# Substitutions in a minibinder against dienelactone hydrolase

The target was a bacterial dienelactone hydrolase.

Target sequence: MRNRYVASVLNKAGFATLLFDLLTPEEEANRATVFDIGLLANRLVDVTGWLARRPGTAGLPVGYFGASTGAGAALAAAADERVEIAAVVSRGGRPDLAGTRLADVTAPTLLIVGGRDEQVLELNRQAKAAMTAECTISVIDGATHLFEEAGTLEQAAAQARDWFTRHVTGRPDAP

Starting binder: MPSIEEDERFFDPETDEYRTIYSLYDEDGNLLATFEMSYLAGAGPRRLVADSFAGPADREDEARR

Co-folded model of the target and the binder:
Amino acid sequence: MRNRYVASVLNKAGFATLLFDLLTPEEEANRATVFDIGLLANRLVDVTGWLARRPGTAGLPVGYFGASTGAGAALAAAADERVEIAAVVSRGGRPDLAGTRLADVTAPTLLIVGGRDEQVLELNRQAKAAMTAECTISVIDGATHLFEEAGTLEQAAAQARDWFTRHVTGRPDAP
Amino acid sequence: MPSIEEDERFFDPETDEYRTIYSLYDEDGNLLATFEMSYLAGAGPRRLVADSFAGPADREDEARR
């Protein structure tokens, strides 16, 4: 439900969204697969390539939004030479899981973290330190890892919307 | 080469959105993932965001590691 709420906020702002479950139900039951960032990123890259080939979406700018391990997958995918990603937003994420790929990300990146989520905040600071592209940490006061506290998911969604509105634009250098 | 199939397309009158369900398959025909594309009916897709997740979160353990 939290992922669909964010998608609806983005839809109302004029974005088409892909709500993307990166694993089958059988794979979701396996914790090692949930943390297999290479697998997750490859699936995201594959679908991004399909968007680039599909007539209804070819040429449209693409941003990535991810939560938790999905954020690690989004950043690892954004670093992949096979895709061109205009922006990344992480909500309560583990961008640190993208590891050495973080230095290869060129997309402007927003890392949204709950103020009560101190262990995750430290991991996000470490990920930011490894980034070479624009990277901003935003702390939402009162939020924990899941953003279940009143107003906190709404704030995160609004920040994501504003970041994507700012950075997911047409190709400015295209003739 | 993996393949993507459109499974279903419908209009949601509560949100005024078109929604299309897709399945991603490997070369052997095994299902790898599903995703849903959504956008407001009047606007059409002009900018895209992939909103990805990997199953129900064991998120508390992640925060402590």

All structures and binding outcomes below were computed from models of the complex, not measured.

## 1. D51Q/S52A

In the binder's fourth strand, D51 packed on target L19 and F65, and S52 on target L22. With D51Q/S52A installed, the binder was predicted to be superior and became the running best. Q51 added packing on target A7 and a hydrogen bond to the N3 backbone, while A52 lost the L22 contact. A longer, uncharged side chain probably suited the nonpolar surroundings of position 51.

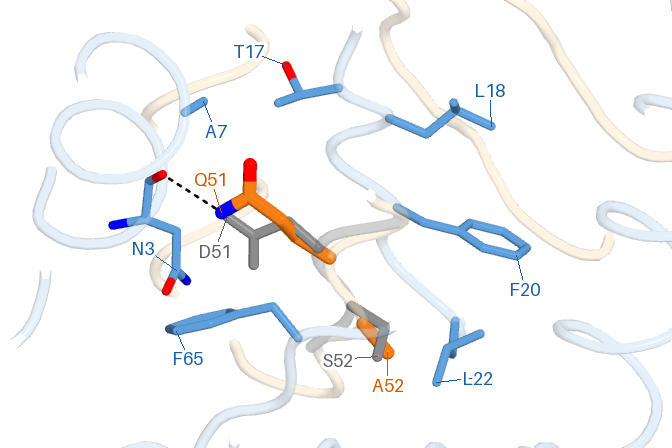
D51Q/S52A, with old side chains gray, new ones orange and target residues, including N3, A7, L22 and F65, blue. Throughout, dashed lines are the polar contacts of just the one model drawn; a bond that most other predictions lack is treated as absent in the text.

## 2. R9H/R19Y/M37Q

Binder R9 and R19 lay near the like charges of target R54 and R4, and M37 packed on target L18, W50 and T57. The R9H/R19Y/M37Q variant was modelled to bind worse. Both charge pairings disappeared, but Q37 retained only L18. Placing a polar amide against that hydrophobic surface may have outweighed the relief.

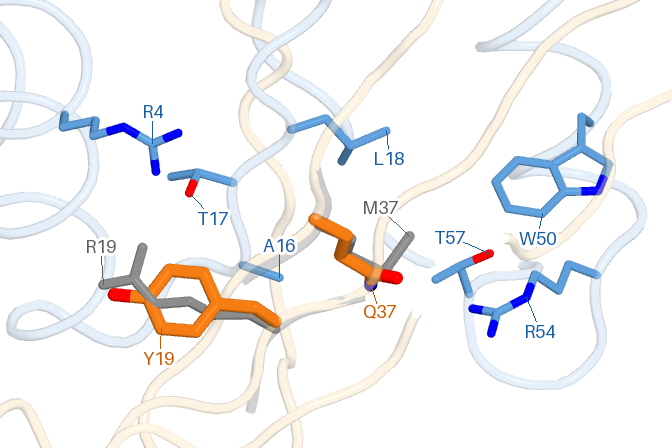
M37Q and R19Y with target R4, L18, W50 and T57.

## 3. S38L/R59E/E62N

Binder S38 paired its backbone with target T17, loop residue R59 formed a salt bridge with target D21, and E62 had no stable contact. Predicted affinity for S38L/R59E/E62N roughly matched the running best, which was retained. L38 added packing on target L19, perhaps offsetting the lost salt bridge.

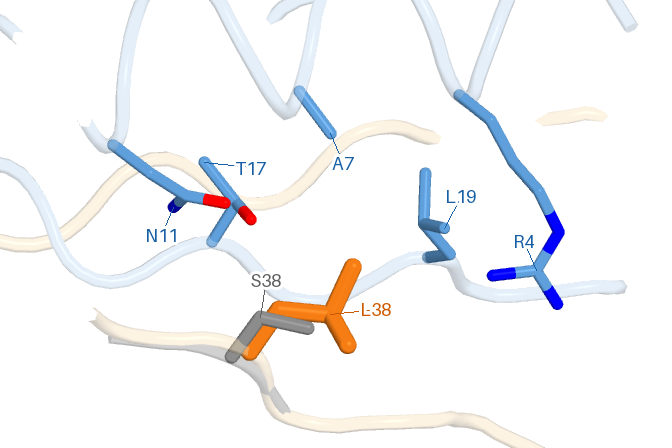
S38L with target N11, T17 and L19.

## 4. P2S/A57G/D58E

Among the binder's loop residues, P2 packed on target D46, A57 had no stable partner, and D58 grazed target N3. With P2S/A57G/D58E installed, the binder was predicted to be equivalent and was not kept. G57 and E58 hydrogen-bonded to target E28, and E58 also to T69 and G70. Packing lost elsewhere may have cancelled these gains.

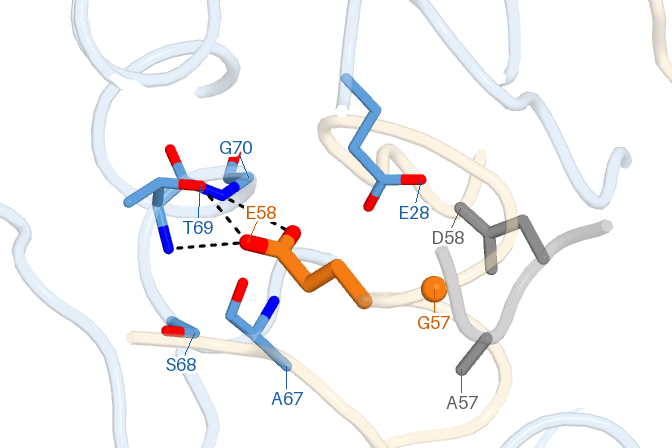
D58E and A57G with target E28, T69 and G70, the old binder overlaid on the new pose.

## 5. S38Y/V49Y/G55R

Binder S38 made backbone bonds to target N11 and T17, V49 packed on target L10, F15 and F164, and G55 brushed target D21 and E28. The S38Y/V49Y/G55R variant was modelled to bind far worse. Y38 reached target R4 and L19, Y49 added A7, T17 and F65, and R55 formed a salt bridge with E28. Despite these contacts, tyrosine may have crowded a site sized for valine.

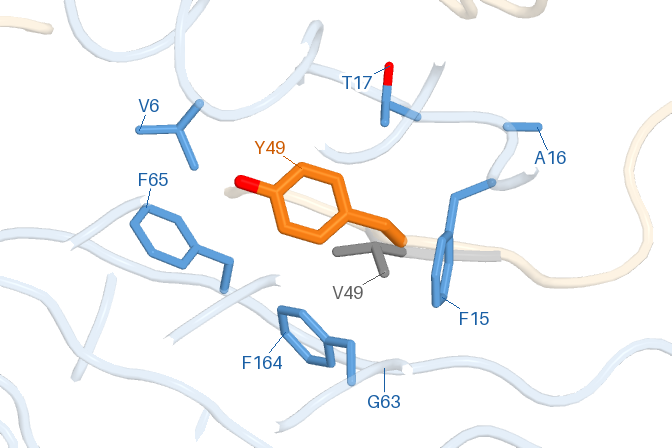
V49Y with target F15, T17, F65 and F164.

## 6. L24Y/E36L/E62D

Binder L24, in the second strand, packed on target R43, E36 formed a salt bridge with target R4, and E62 had no lasting contact. Predicted affinity for L24Y/E36L/E62D increased, and it became the running best. Y24 extended along the target helix to D46 and V47 and hydrogen-bonded to D46. Its ring and hydroxyl were the likeliest source of the gain, since L36 lost the salt bridge and D62 found no partner.

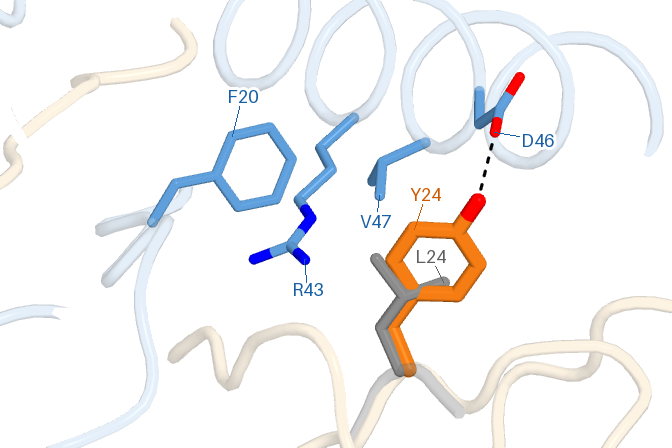
L24Y with target R43, D46 and V47.

## 7. F35A/M37L

In the binder's third strand, F35 packed on target L18, F20, V47 and W50, and M37 on target W50, R54 and T57. With F35A/M37L installed, the binder was predicted to be equivalent and was set aside. A35 kept L18 and F20, and L37 packed only on L18. The contacts did not explain why losing so much packing was tolerated.

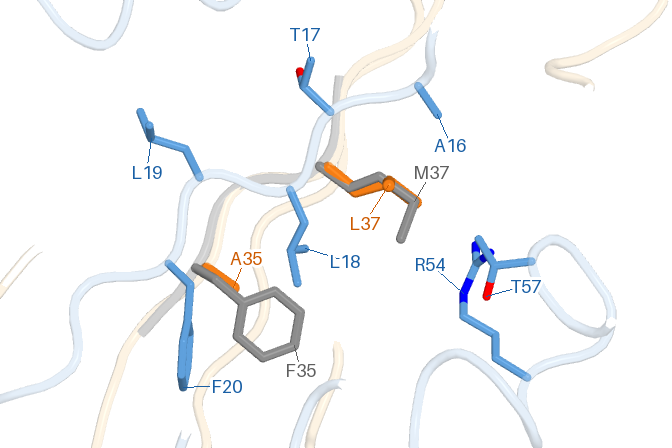
F35A and M37L with target L18, F20, R54 and T57.

## 8. I4K/L48F/Q51G

Binder I4 packed on target V47 and W50, L48 on target A16, L51 and V62, and Q51 on target A7, L19 and F65. The I4K/L48F/Q51G variant was modelled to bind far worse. No reliable pose emerged, so new contacts could not be assigned. A charge against nonpolar residues, a bulky ring and a flexible glycine within a strand were all plausible causes.

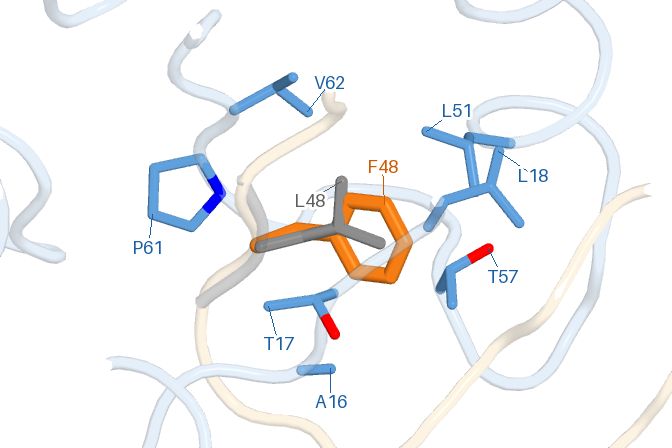
L48F with target A16, L51 and V62.

## 9. E17Q/R19N

In the binder's second strand, E17 packed on target N11, and R19 sat near target R4. Predicted affinity for E17Q/R19N was about level with the running best, which stood. Q17 hydrogen-bonded to N11, and N19 removed the like-charge pairing. That apparent repulsion therefore seemed to cost little.

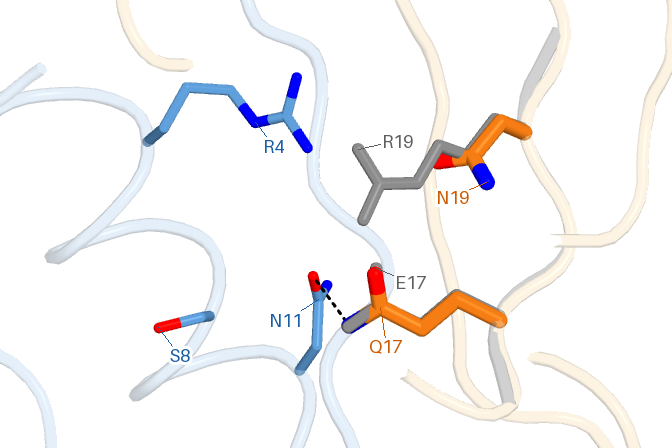
E17Q and R19N with target R4 and N11.

## 10. L31A/L48M/G55F

Binder L31 grazed target T24, L48 packed on target A16, L51 and V62, and G55 lightly touched target L23, E28 and V34. With L31A/L48M/G55F installed, the binder was predicted to be inferior. M48 exchanged target V62 for T57 and L60, F55 packed on V34, and A31 changed little. Methionine may have fitted less well than a branched side chain, or the loop may have needed glycine's flexibility.

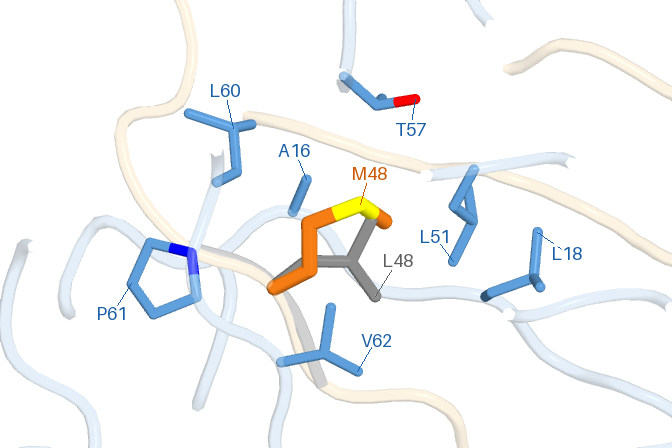
L48M with target L51, T57, L60 and V62.

## 11. A33V/A52G/E60I

Binder A33 skimmed target D21 and L22, A52 packed on target L22 and paired with the F65 backbone, and E60 packed on target M1. The A33V/A52G/E60I variant was modelled to bind about the same and was not adopted. V33 gained target R43 and I60 gained D21, possibly compensating for G52, which kept only faint contacts.

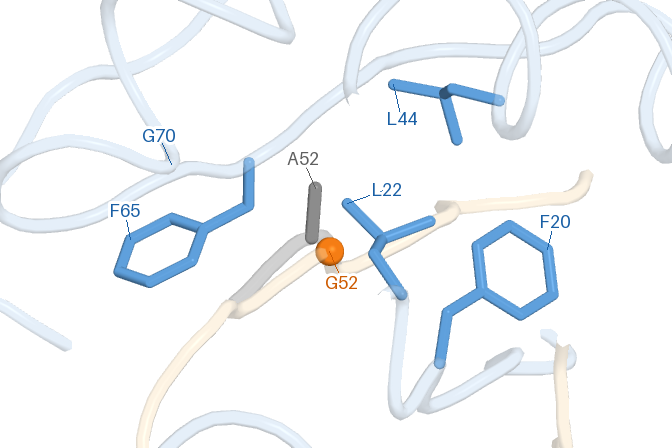
A52G with target F20, L22 and F65.

## 12. M37L/P45I/A50I

Binder M37 packed on target W50, R54 and T57, and P45 on target A16. A50 paired with the backbone of target G63 and F65 but packed only on Y64. Predicted affinity for M37L/P45I/A50I increased, making it the running best. I50 kept the pairing and reached target L18, F20, L44, T48, L51 and V62. Filling this hydrophobic pocket probably drove the gain, since L37 made little contact and I45 merely retained A16.

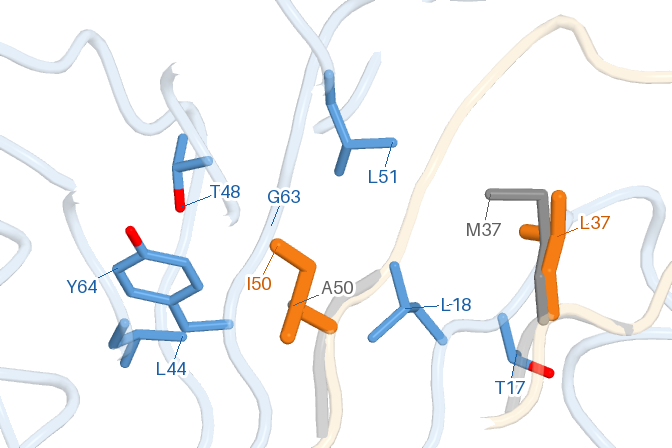
A50I and M37L with target L18, L44, T48, L51 and Y64.

## 13. S38N/I45T/F53M

Binder S38 made backbone bonds to target N11 and T17, I45 packed on target A16, and F53 lay against target N3, L19, F20 and D21. With S38N/I45T/F53M installed, the binder was predicted to be far inferior. All three positions kept their partners, and T45 added target F15, so the contacts offered little explanation. Methionine may have filled the site less well than a rigid aromatic ring.

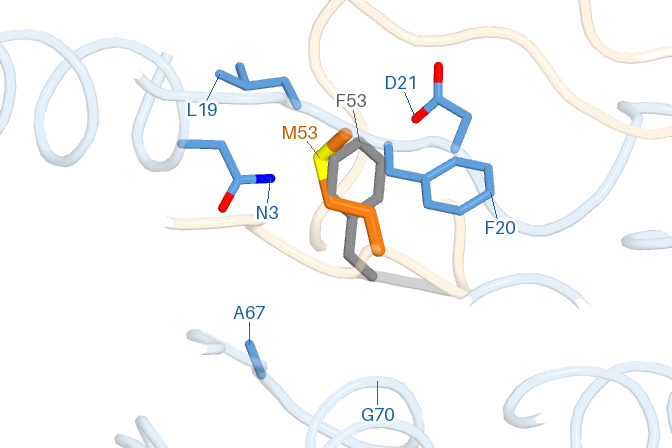
F53M with target N3, L19, F20 and D21.

## 14. P2K/L37Y/I50R

Binder P2 grazed target D46, L37 brushed target A16, T17 and L18, and I50 occupied the pocket around target L18, F20 and L44. The P2K/L37Y/I50R variant was modelled to bind far worse. K2 formed a salt bridge with D46, Y37 packed on target A16, L18 and T57, and R50 hydrogen-bonded to target T48 and the L44 backbone. These gains probably could not repay the burial of arginine's charge among nonpolar residues.

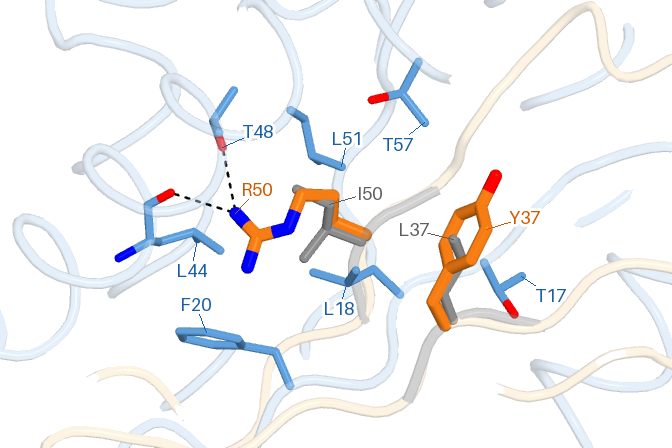
I50R and L37Y with target L18, F20, L44, T48 and T57.

## 15. R46M/L48R/P56I

Binder R46 lightly touched target L60 and P61, and P56 target E28. L48 packed on target T57, L60 and V62 and paired with the P61 and G63 backbone. Predicted affinity for R46M/L48R/P56I decreased. The pose shifted, with R48 moving to target F15 and V168, much as R47 had sat before, while M46 and I56 gained packing. Arginine's poor fit to the nonpolar site may have displaced the strand.

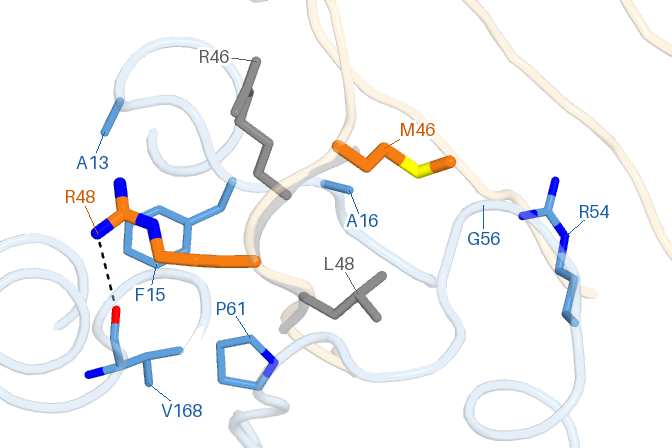
L48R and R46M with target F15, A16, P61 and V168.

## 16. P2T/T34R/L48I

Binder P2 grazed target D46, T34 skimmed target L19 and D21, and L48 packed on target T57, L60 and V62. With P2T/T34R/L48I installed, the binder was predicted to be superior and became the running best. T2 hydrogen-bonded to D46, I48 added target L51, and R34 remained peripheral. Both the hydrogen bond and isoleucine's preference for strands may have helped.

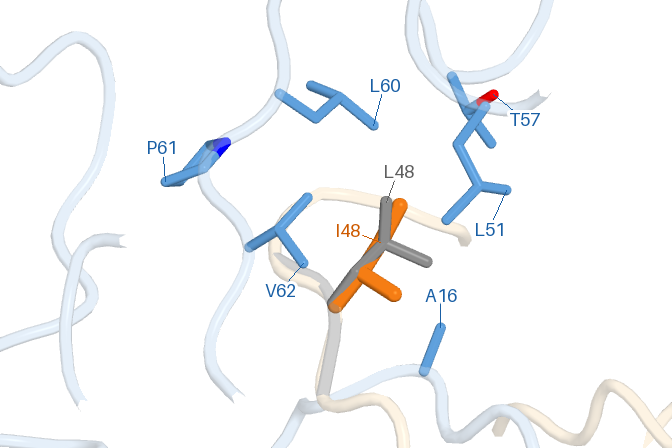
L48I with target L51, T57, L60 and V62.

## 17. Y22E/Q51M/D58H

Binder Y22 packed on target W50 and hydrogen-bonded to R54, Q51 bonded to the target N3 backbone, and D58 formed a salt bridge with target R91. The Y22E/Q51M/D58H variant was modelled to bind worse. All three polar interactions disappeared, and the added packing of M51 on target V6 and T17 apparently did not replace them.

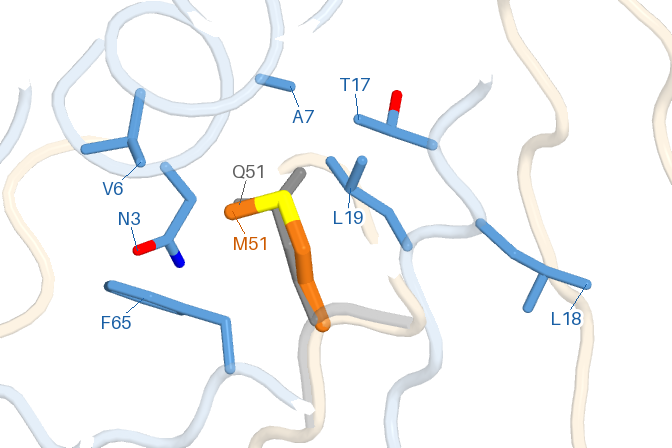
Q51M with target N3, V6, A7 and T17.

## 18. I48M/V49W/F53A

Binder I48 packed on target L51, T57, L60 and V62, V49 on target L10, F15 and F164, and F53 on target N3, L19, F20 and D21. Predicted affinity for I48M/V49W/F53A fell steeply. M48 traded T57 for A16, W49 spread toward target V6, A7 and F65, and A53 kept only its backbone bonds. Crowding at position 49 and an emptied site at 53 were both plausible causes.

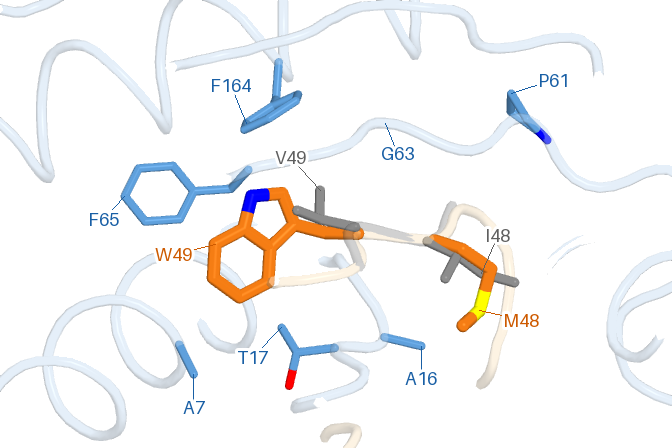
V49W and I48M with target A7, A16, F65 and F164.

## Final design

Candidate 16 was the overall best, carrying forward the substitutions of candidates 1, 6 and 12. It had a confidently modelled interface and was predicted to bind far better than the start.

Final binder: MTSIEEDERFFDPETDEYRTIYSYYDEDGNLLARFLLSYLAGAGIRRIVIQAFAGPADREDDARR

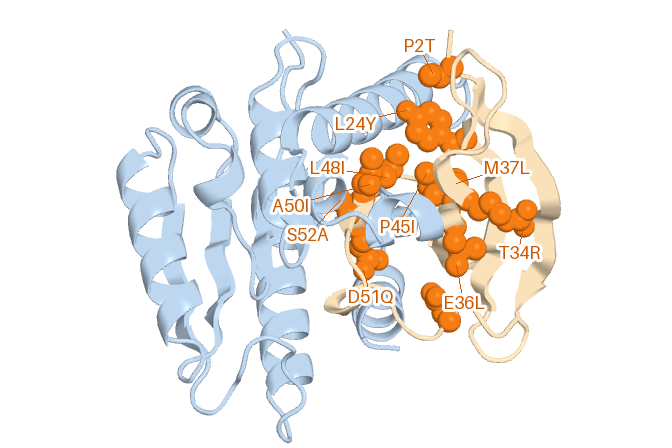
The final complex, with the target pale blue, the binder pale orange and side chains that differ from the start as orange spheres.

## What the predictions favored

The interface centered on binder residues 47–53, whose backbone paired with target A16–L22 on one side and P61–A67 on the other. The predictions favored branched hydrophobic side chains at binder positions 48 (isoleucine or leucine), 49 (valine) and 50 (isoleucine), followed by glutamine at 51 and phenylalanine at 53. Along the target helix, they favored binder Y24 and T2 bonding to target D46, with Y22 retained against target W50 and R54. Extra polar contacts from the loop around binder position 58 brought no clear benefit.

Because substitutions always came in groups, each preference remained an inference. The changes to avoid, judging by the poorer predictions, were arginine at binder position 48 or 50, methionine or phenylalanine at 48, large aromatics at 49, and loss of the amide at 51 or the ring at 53.